Refining a nanobody against a Faustovirus ubiquitin-like protein

The target was a ubiquitin-like domain-containing protein from Faustovirus, possibly just one domain of it. The binding site spanned strand residues, a helical face and nearby loops.

Target sequence: MQIFTKGLYKGTFDVRGEVLWCDLIGAIIKRIPCATLDDIYVVYNGRCVDTDSRQTLTQIGLKDCATIDIFGRMRGSCVKCKTTDKK

Starting nanobody (VHH): QVQLVESGGGLVQAGGSLRLSCAASGITISDYYVAWYRQDPGKQRALVARIYSEDILEYDDSVKGRFTISRDNAKNTVHLQMNSLKPEDTAVYYCNAEYKYSSREYWGQGTQVTVSS

Predicted complex (target, then binder):
């Protein structure tokens, strides 16, 4: 299925419905400078979805051509440096 | 010693196809997010496609439906199948490997793709 993102990261992902939600979000986070899971929240169909959910995309209710919104949390400023080498 | 070696570029007529390959040595490609970037003269490199896993792929909108990224773990190689090529696809294409758990990355030397009208 094809998934679109908007907000902090704009992209088009080709994914299988059996993919875990947390794995998709992890890939997206990697593309946002200085971002961690605590720095964003994700909205689909007007509902906030836990970024660490271990449900599949199908279980979340994603359909082909779905759009998910990536928002920043109001926390301290993100520094320009890269994150540490390991998490 | 880590190396990424691109191949498969060349001259092709519009509407044609090319298959780019990125052969890796010194790393296990499945531990990396691998991408193809393009560079136009005087511009920064731009993402074309990325493979996070066999089940999670990312494409630039301009190539979606025409290009396919894939990975062959047994050969430690990533491919970009480029179909329905257009003159605007003319660029140098670079392979990039980014370690999943840090900002460590490697670049290939690039392969020229030229699409004639």
């Amino acid at each position: 299925m094809q998934i679109f993102t908007k907000g902090l990261y704009k992209g088009t992902f080709d994914v299988r419905g059996e993919v875990l939600w947390c794995d998709l979000i992890g890939a997206i986070i990697k593309r946002i400078p200085c971002a961690t899971l605590d720095d964003i929240y994700v909205v689909y169909n007007g509902r906030c979805v836990d970024t660490d959910s271990r449900q599949t995309l199908t279980q979340i209710g994603l359909k082909d051509c779905a759009t998910i919104d990536i928002f920043g949390r109001m926390r301290g400023s993100c520094v320009k440096c890269k994150t540490t080498d390991k998490k | 010693q880590v190396q990424l070696v691109e191949s498969g570029g060349g001259l092709v007529q519009a509407g044609g196809s090319l298959r780019l390959s990125c052969a890796a040595s010194g790393i296990t490609i499945s531990d990396y997010y691998v991408a193809w970037y393009r560079q136009d003269p005087g511009k920064q490199r731009a993402l074309v496609a990325r493979i996070y896993s066999e089940d999670i792929l990312e494409y630039d909108d301009s190539v979606k439906g025409r290009f396919t990224i894939s990975r062959d773990n047994a050969k430690n190689t990533v491919h970009l199948q480029m179909n329905s090529l257009k003159p605007e696809d003319t660029a140098v294409y670079y392979c990039n490997a980014e370690y999943k758990y840090s900002s460590r990355e490697y670049w290939g030397q690039g392969t020229q793709v030229t699409v004639s009208s």

Numbering is sequential along each chain rather than following an antibody scheme, and every replacement was in the binder. Structures and outcomes alike were computed, not measured, with each effect judged by comparing predicted interfaces.

1. Ser102Thr changed a CDR3 serine that made a backbone hydrogen bond to target Lys30 and rested against target Asp85. It was predicted to hurt binding badly. No reliable pose emerged, perhaps because branching next to the backbone did not suit this spot.

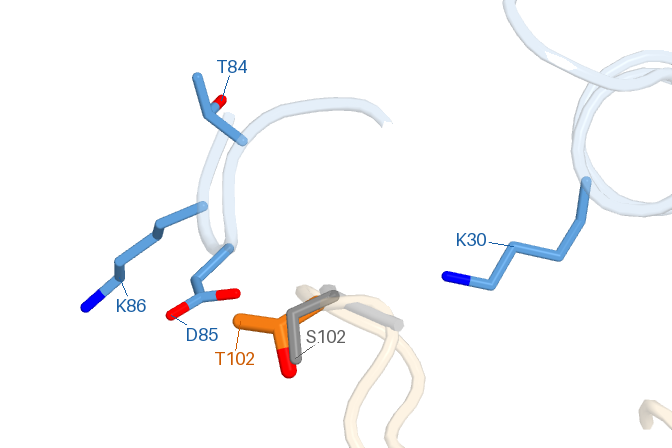
Ser102Thr overlaid on the earlier pose near target Lys30 and Asp85, with the old side chain gray, the new one orange and target residues blue. The close-ups each come from a single predicted structure, whose polar contacts are dashed; the text counts only contacts that most of the models share.

2. Ile56Ala shortened a CDR2 side chain nestled against target Val15, Val19, Asp23 and Leu24. Relative to the running best, it strongly disfavored the modelled complex. The binder could not be placed confidently; a methyl group probably left this largely hydrophobic patch unfilled.

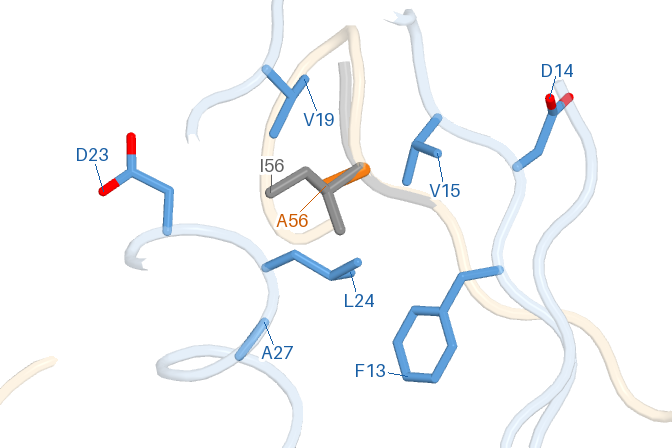
Ile56Ala overlaid on the earlier pose near target Val15, Val19 and Leu24.

3. Tyr52Phe removed the hydroxyl from a CDR2 ring touching target Phe13, Ala27 and Arg31. Predicted binding was worse than that of the running best. The pose shifted, putting the ring against target Gly26, Ala27 and Lys30, while binder Tyr33 moved to target Cys22 and Asp23. The hydroxyl may have helped fix the orientation, though it had shown no hydrogen bond.

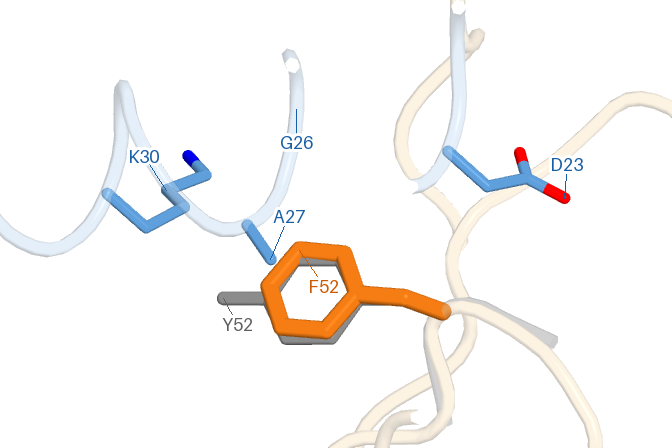
Tyr52Phe near target Gly26, Ala27 and Lys30, with the old binder overlaid on the new pose.

4. Glu58Pro replaced a CDR2 glutamate that hydrogen-bonded to target Tyr9 and lay against it and Phe13. The model suggested serious harm to binding. It found no convincing pose. Proline could not supply that bond and may also have distorted the neighboring backbone pairing.

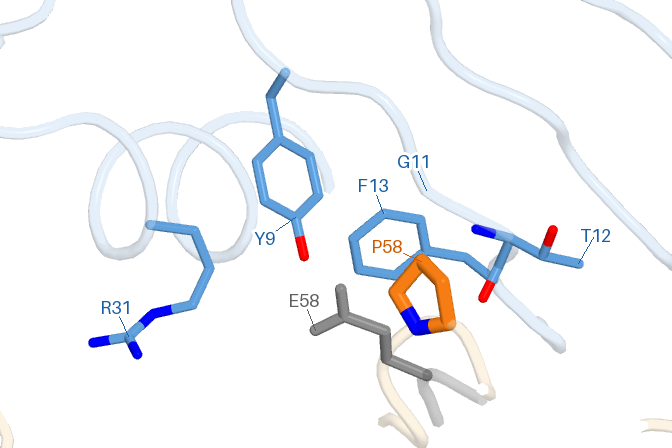
Glu58Pro overlaid on the earlier pose near target Tyr9 and Phe13.

5. Ser102Tyr put an aromatic ring in place of the serine beside target Lys30 and Asp85. It appeared to weigh heavily against complex formation. Again the pose was uncertain, plausibly because the ring was too bulky.

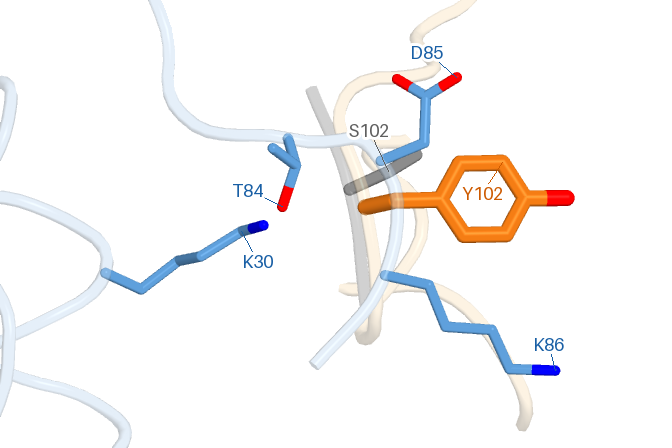
Ser102Tyr overlaid on the earlier pose near target Lys30 and Asp85.

6. Ile56Leu moved the branch point of the side chain touching target Val15, Val19, Asp23 and Leu24. Computed binding was far worse than the running best's, with no dependable pose. Together with the alanine result, this suggested that the patch needed isoleucine's shape as well as its hydrophobicity.

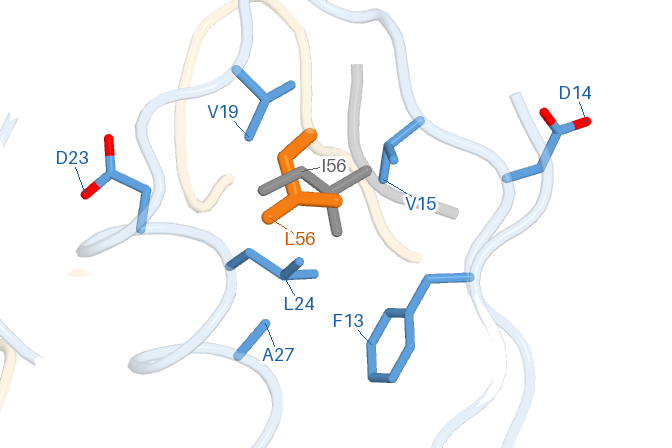
Ile56Leu near target Val15, Val19, Asp23 and Leu24.

7. Glu98Tyr replaced a CDR3 glutamate that formed salt bridges with target Lys30 and Arg31. It was predicted to help binding and became the running best. The tyrosine only grazed those residues, and binder Tyr99 and Ser102 lost their backbone bonds to Lys30. Framework Lys64 gained a hydrogen bond to target Gln2, but the contacts did not readily explain the improvement.

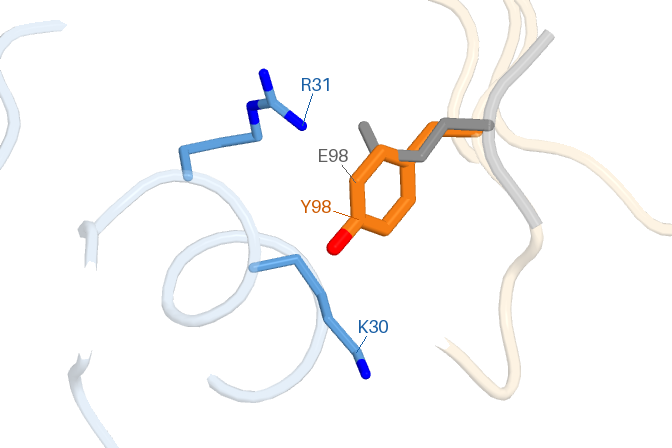
Glu98Tyr near target Lys30 and Arg31.

8. Leu57Arg changed a CDR2 residue whose backbone paired with that of target Asp14. Relative to the running best, it favored the modelled complex and was carried forward. The backbone bond stayed, while binder Lys64 lost contact with target Thr12. No salt bridge appeared, but a positive charge near Asp14 may have helped at longer range.

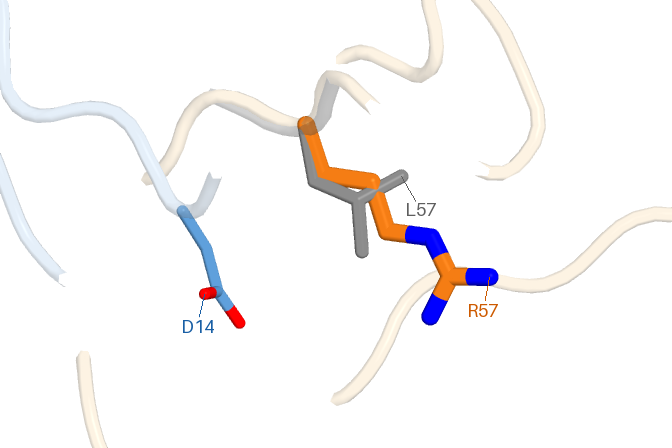
Leu57Arg near target Asp14.

9. Tyr98Glu restored glutamate where tyrosine had brushed target Lys30 and Arg31. Predicted binding was better than that of the running best, so this step was kept, leaving Arg57 as the only change from the start. Both salt bridges returned, as did the backbone bonds to Lys30, and binder Tyr52 now hydrogen-bonded to Arg31. Since the opposite swap had also won, the preference here may have depended on residue 57 or reflected variability in the predictions.

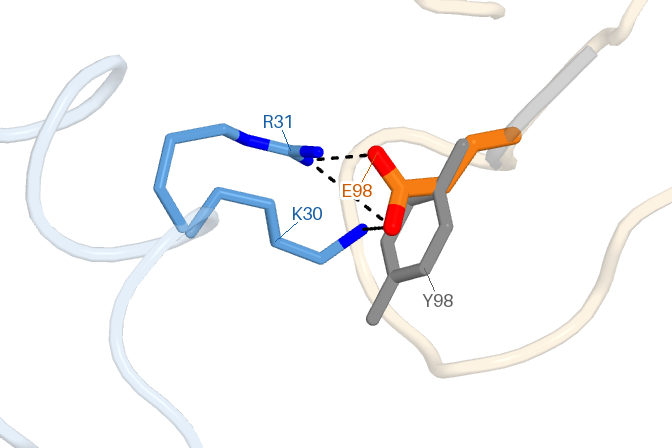
Tyr98Glu near target Lys30 and Arg31.

10. Ser102Asn revisited the serine, whose only remaining contact was its backbone bond to target Lys30. The replacement seemed not to matter for predicted binding, and serine stayed. The bond survived. A compact side chain without threonine's early branch may have fitted, although threonine and tyrosine had been tried in a different background.

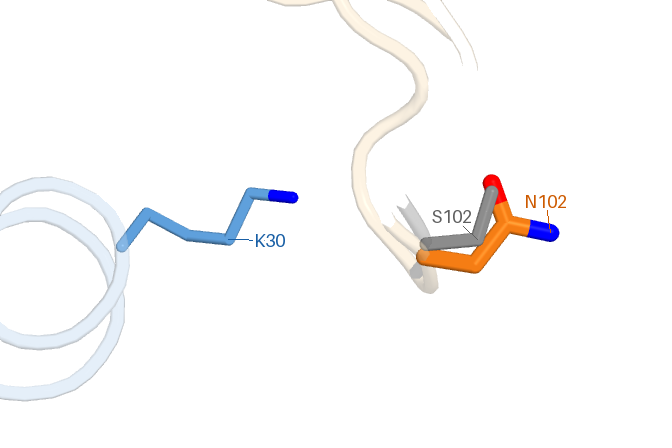
Ser102Asn near target Lys30.

11. Arg50Asp reversed the charge of a CDR2 arginine lying against the like-charged target Arg31. It strongly disfavored complex formation in the model. Asp50 did form a salt bridge with Arg31, but binder Glu98 lost its own, and Tyr99 lost its bond to target Lys30. Relieving the apparent repulsion seemed to have cost the surrounding network more than it gained.

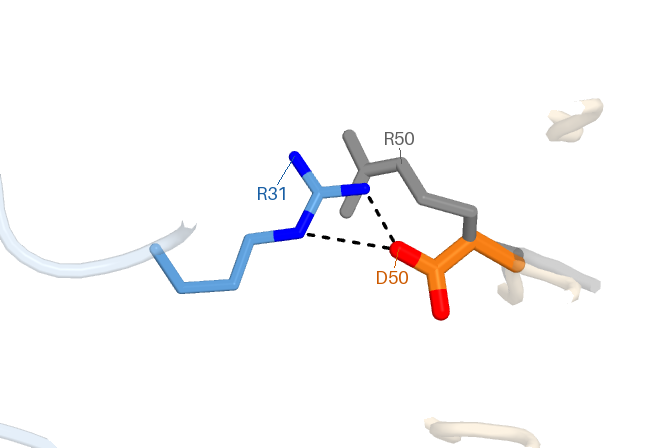
Arg50Asp near target Arg31, with the old binder overlaid on the new pose.

12. Tyr52Glu replaced the tyrosine that touched target Phe13 and Ala27 and hydrogen-bonded to Arg31. Binding was expected to fall far below that of the running best. The glutamate formed a salt bridge with Arg31 but left Phe13, and binder Glu98 and Tyr99 lost their grip on target Lys30. Given the phenylalanine result, both ring and hydroxyl probably mattered.

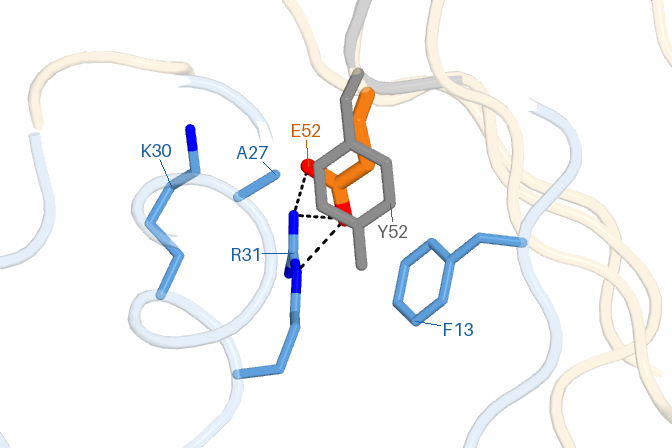
Tyr52Glu near target Phe13, Ala27, Lys30 and Arg31.

13. Tyr59Thr shrank a CDR2 residue paired backbone to backbone with target Thr12. It made no apparent difference to predicted binding and was not kept. The pairing persisted, presumably because it did not need the ring and threonine suits a strand.

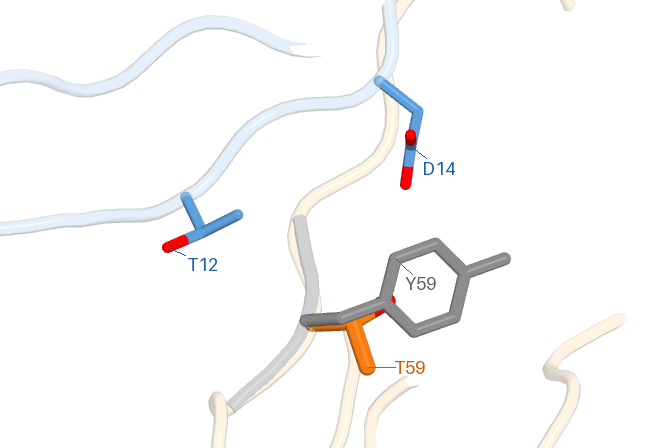
Tyr59Thr near target Thr12 and Asp14.

14. Arg57Glu reversed the charge at the position whose backbone bonded to target Asp14. Relative to the running best, it sharply disfavored the modelled complex. No trustworthy pose remained. Repulsion from Asp14 would fit the order seen here: arginine first, then leucine, then glutamate.

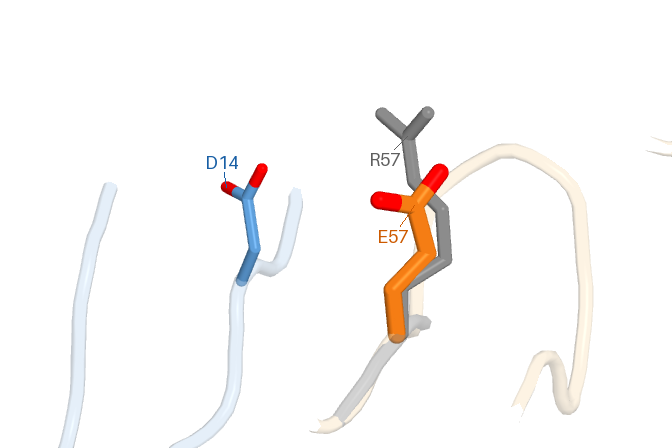
Arg57Glu overlaid on the earlier pose near target Asp14.

15. Glu58Asp took one methylene from the glutamate contacting target Tyr9 and Phe13. Computed binding was much worse than the running best's. Aspartate made only glancing contact with target Tyr9 and Thr12, and binder Tyr59 and Asp61 lost their hydrogen bonds to Thr12. With the charge unchanged, the likely problem was reach.

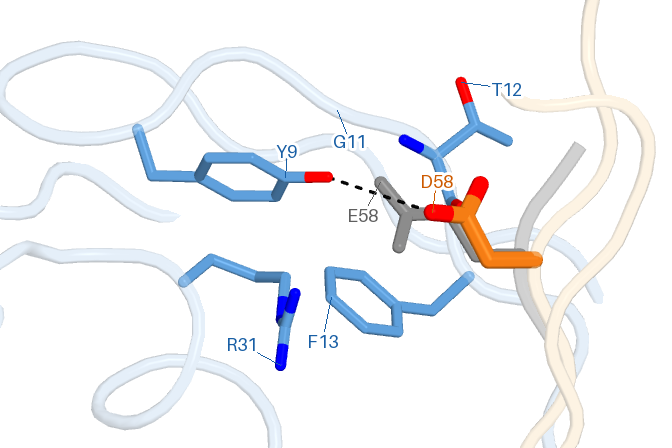
Glu58Asp near target Tyr9, Thr12 and Phe13.

16. Asp55Gln neutralized a CDR2 aspartate that held target Arg16 through a salt bridge and a backbone bond. It seemed to have little effect on predicted binding, and aspartate stayed. Glutamine lost the salt bridge but kept the backbone bond and touched target Arg16 and Val19, suggesting that the charge was dispensable.

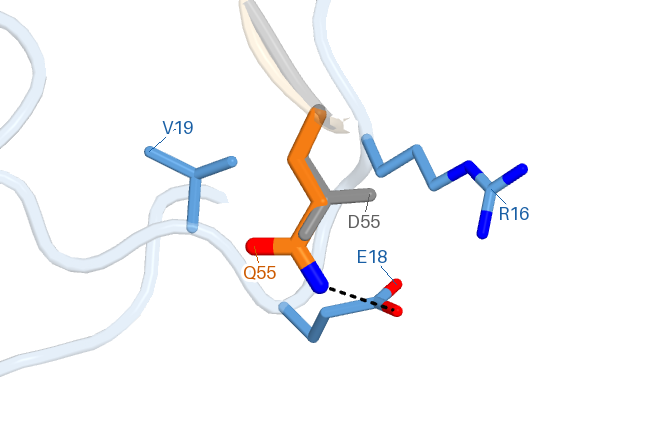
Asp55Gln near target Arg16 and Val19.

17. Glu58Tyr offered an aromatic side chain where glutamate met target Tyr9 and Phe13. It was predicted to disfavor complex formation severely. The model settled on no clear pose. The ring probably could not reproduce the slender glutamate's fit and hydrogen bond.

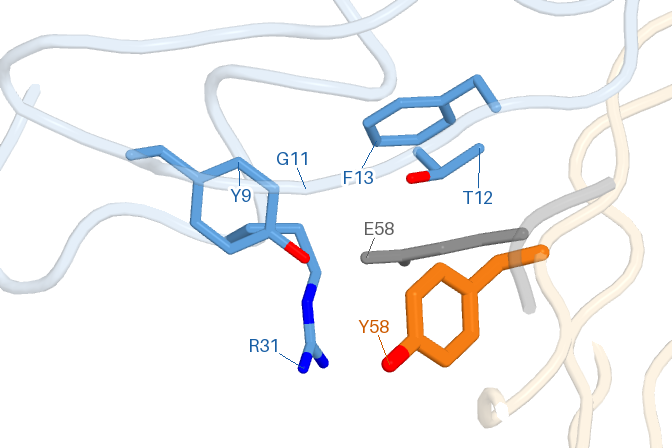
Glu58Tyr overlaid on the earlier pose near target Tyr9 and Phe13.

18. Asp55Glu lengthened the acid paired with target Arg16. Modelled binding was on par with that of the running best, which stayed unchanged. Like glutamine, glutamate kept the backbone bond and touched target Val19 but made no salt bridge, again suggesting that the backbone mattered more.

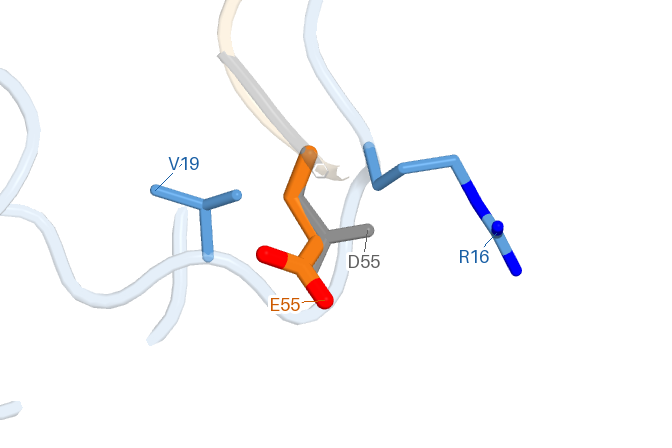
Asp55Glu near target Arg16 and Val19.

The overall best was the design from step 9, which differed from the start only by Leu57Arg. It had a confident modelled interface and far better predicted binding than the starting nanobody.

Final sequence: QVQLVESGGGLVQAGGSLRLSCAASGITISDYYVAWYRQDPGKQRALVARIYSEDIREYDDSVKGRFTISRDNAKNTVHLQMNSLKPEDTAVYYCNAEYKYSSREYWGQGTQVTVSS

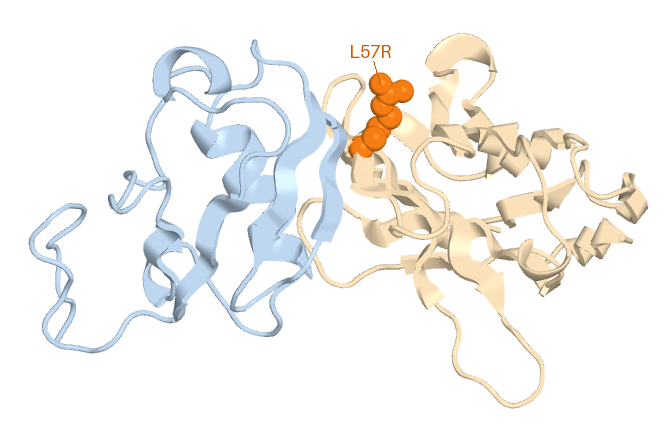
The whole final complex, with the target pale blue, the binder pale orange and the side chain that differs from the start as orange spheres.

The predictions favored a binder whose CDR2 paired through its backbone with target Thr12, Asp14 and Arg16. Within that stretch, they favored isoleucine at 56 for the hydrophobic patch, a positive rather than negative charge at 57 beside target Asp14, and a full-length glutamate at 58 to reach target Tyr9. Binder positions 55 and 59 tolerated the replacements tried.

Against the target helix, the predictions favored keeping binder Tyr52 and Arg50, with CDR3 holding target Lys30 and Arg31. Glutamate was preferred at 98 once Arg57 was present, and serine or asparagine suited 102. They argued against threonine or tyrosine at 102, against assuming that similar side chains could stand in at 52, 56 or 58, and against adding acids at 50 or 52, where a new salt bridge to target Arg31 came at the expense of existing contacts.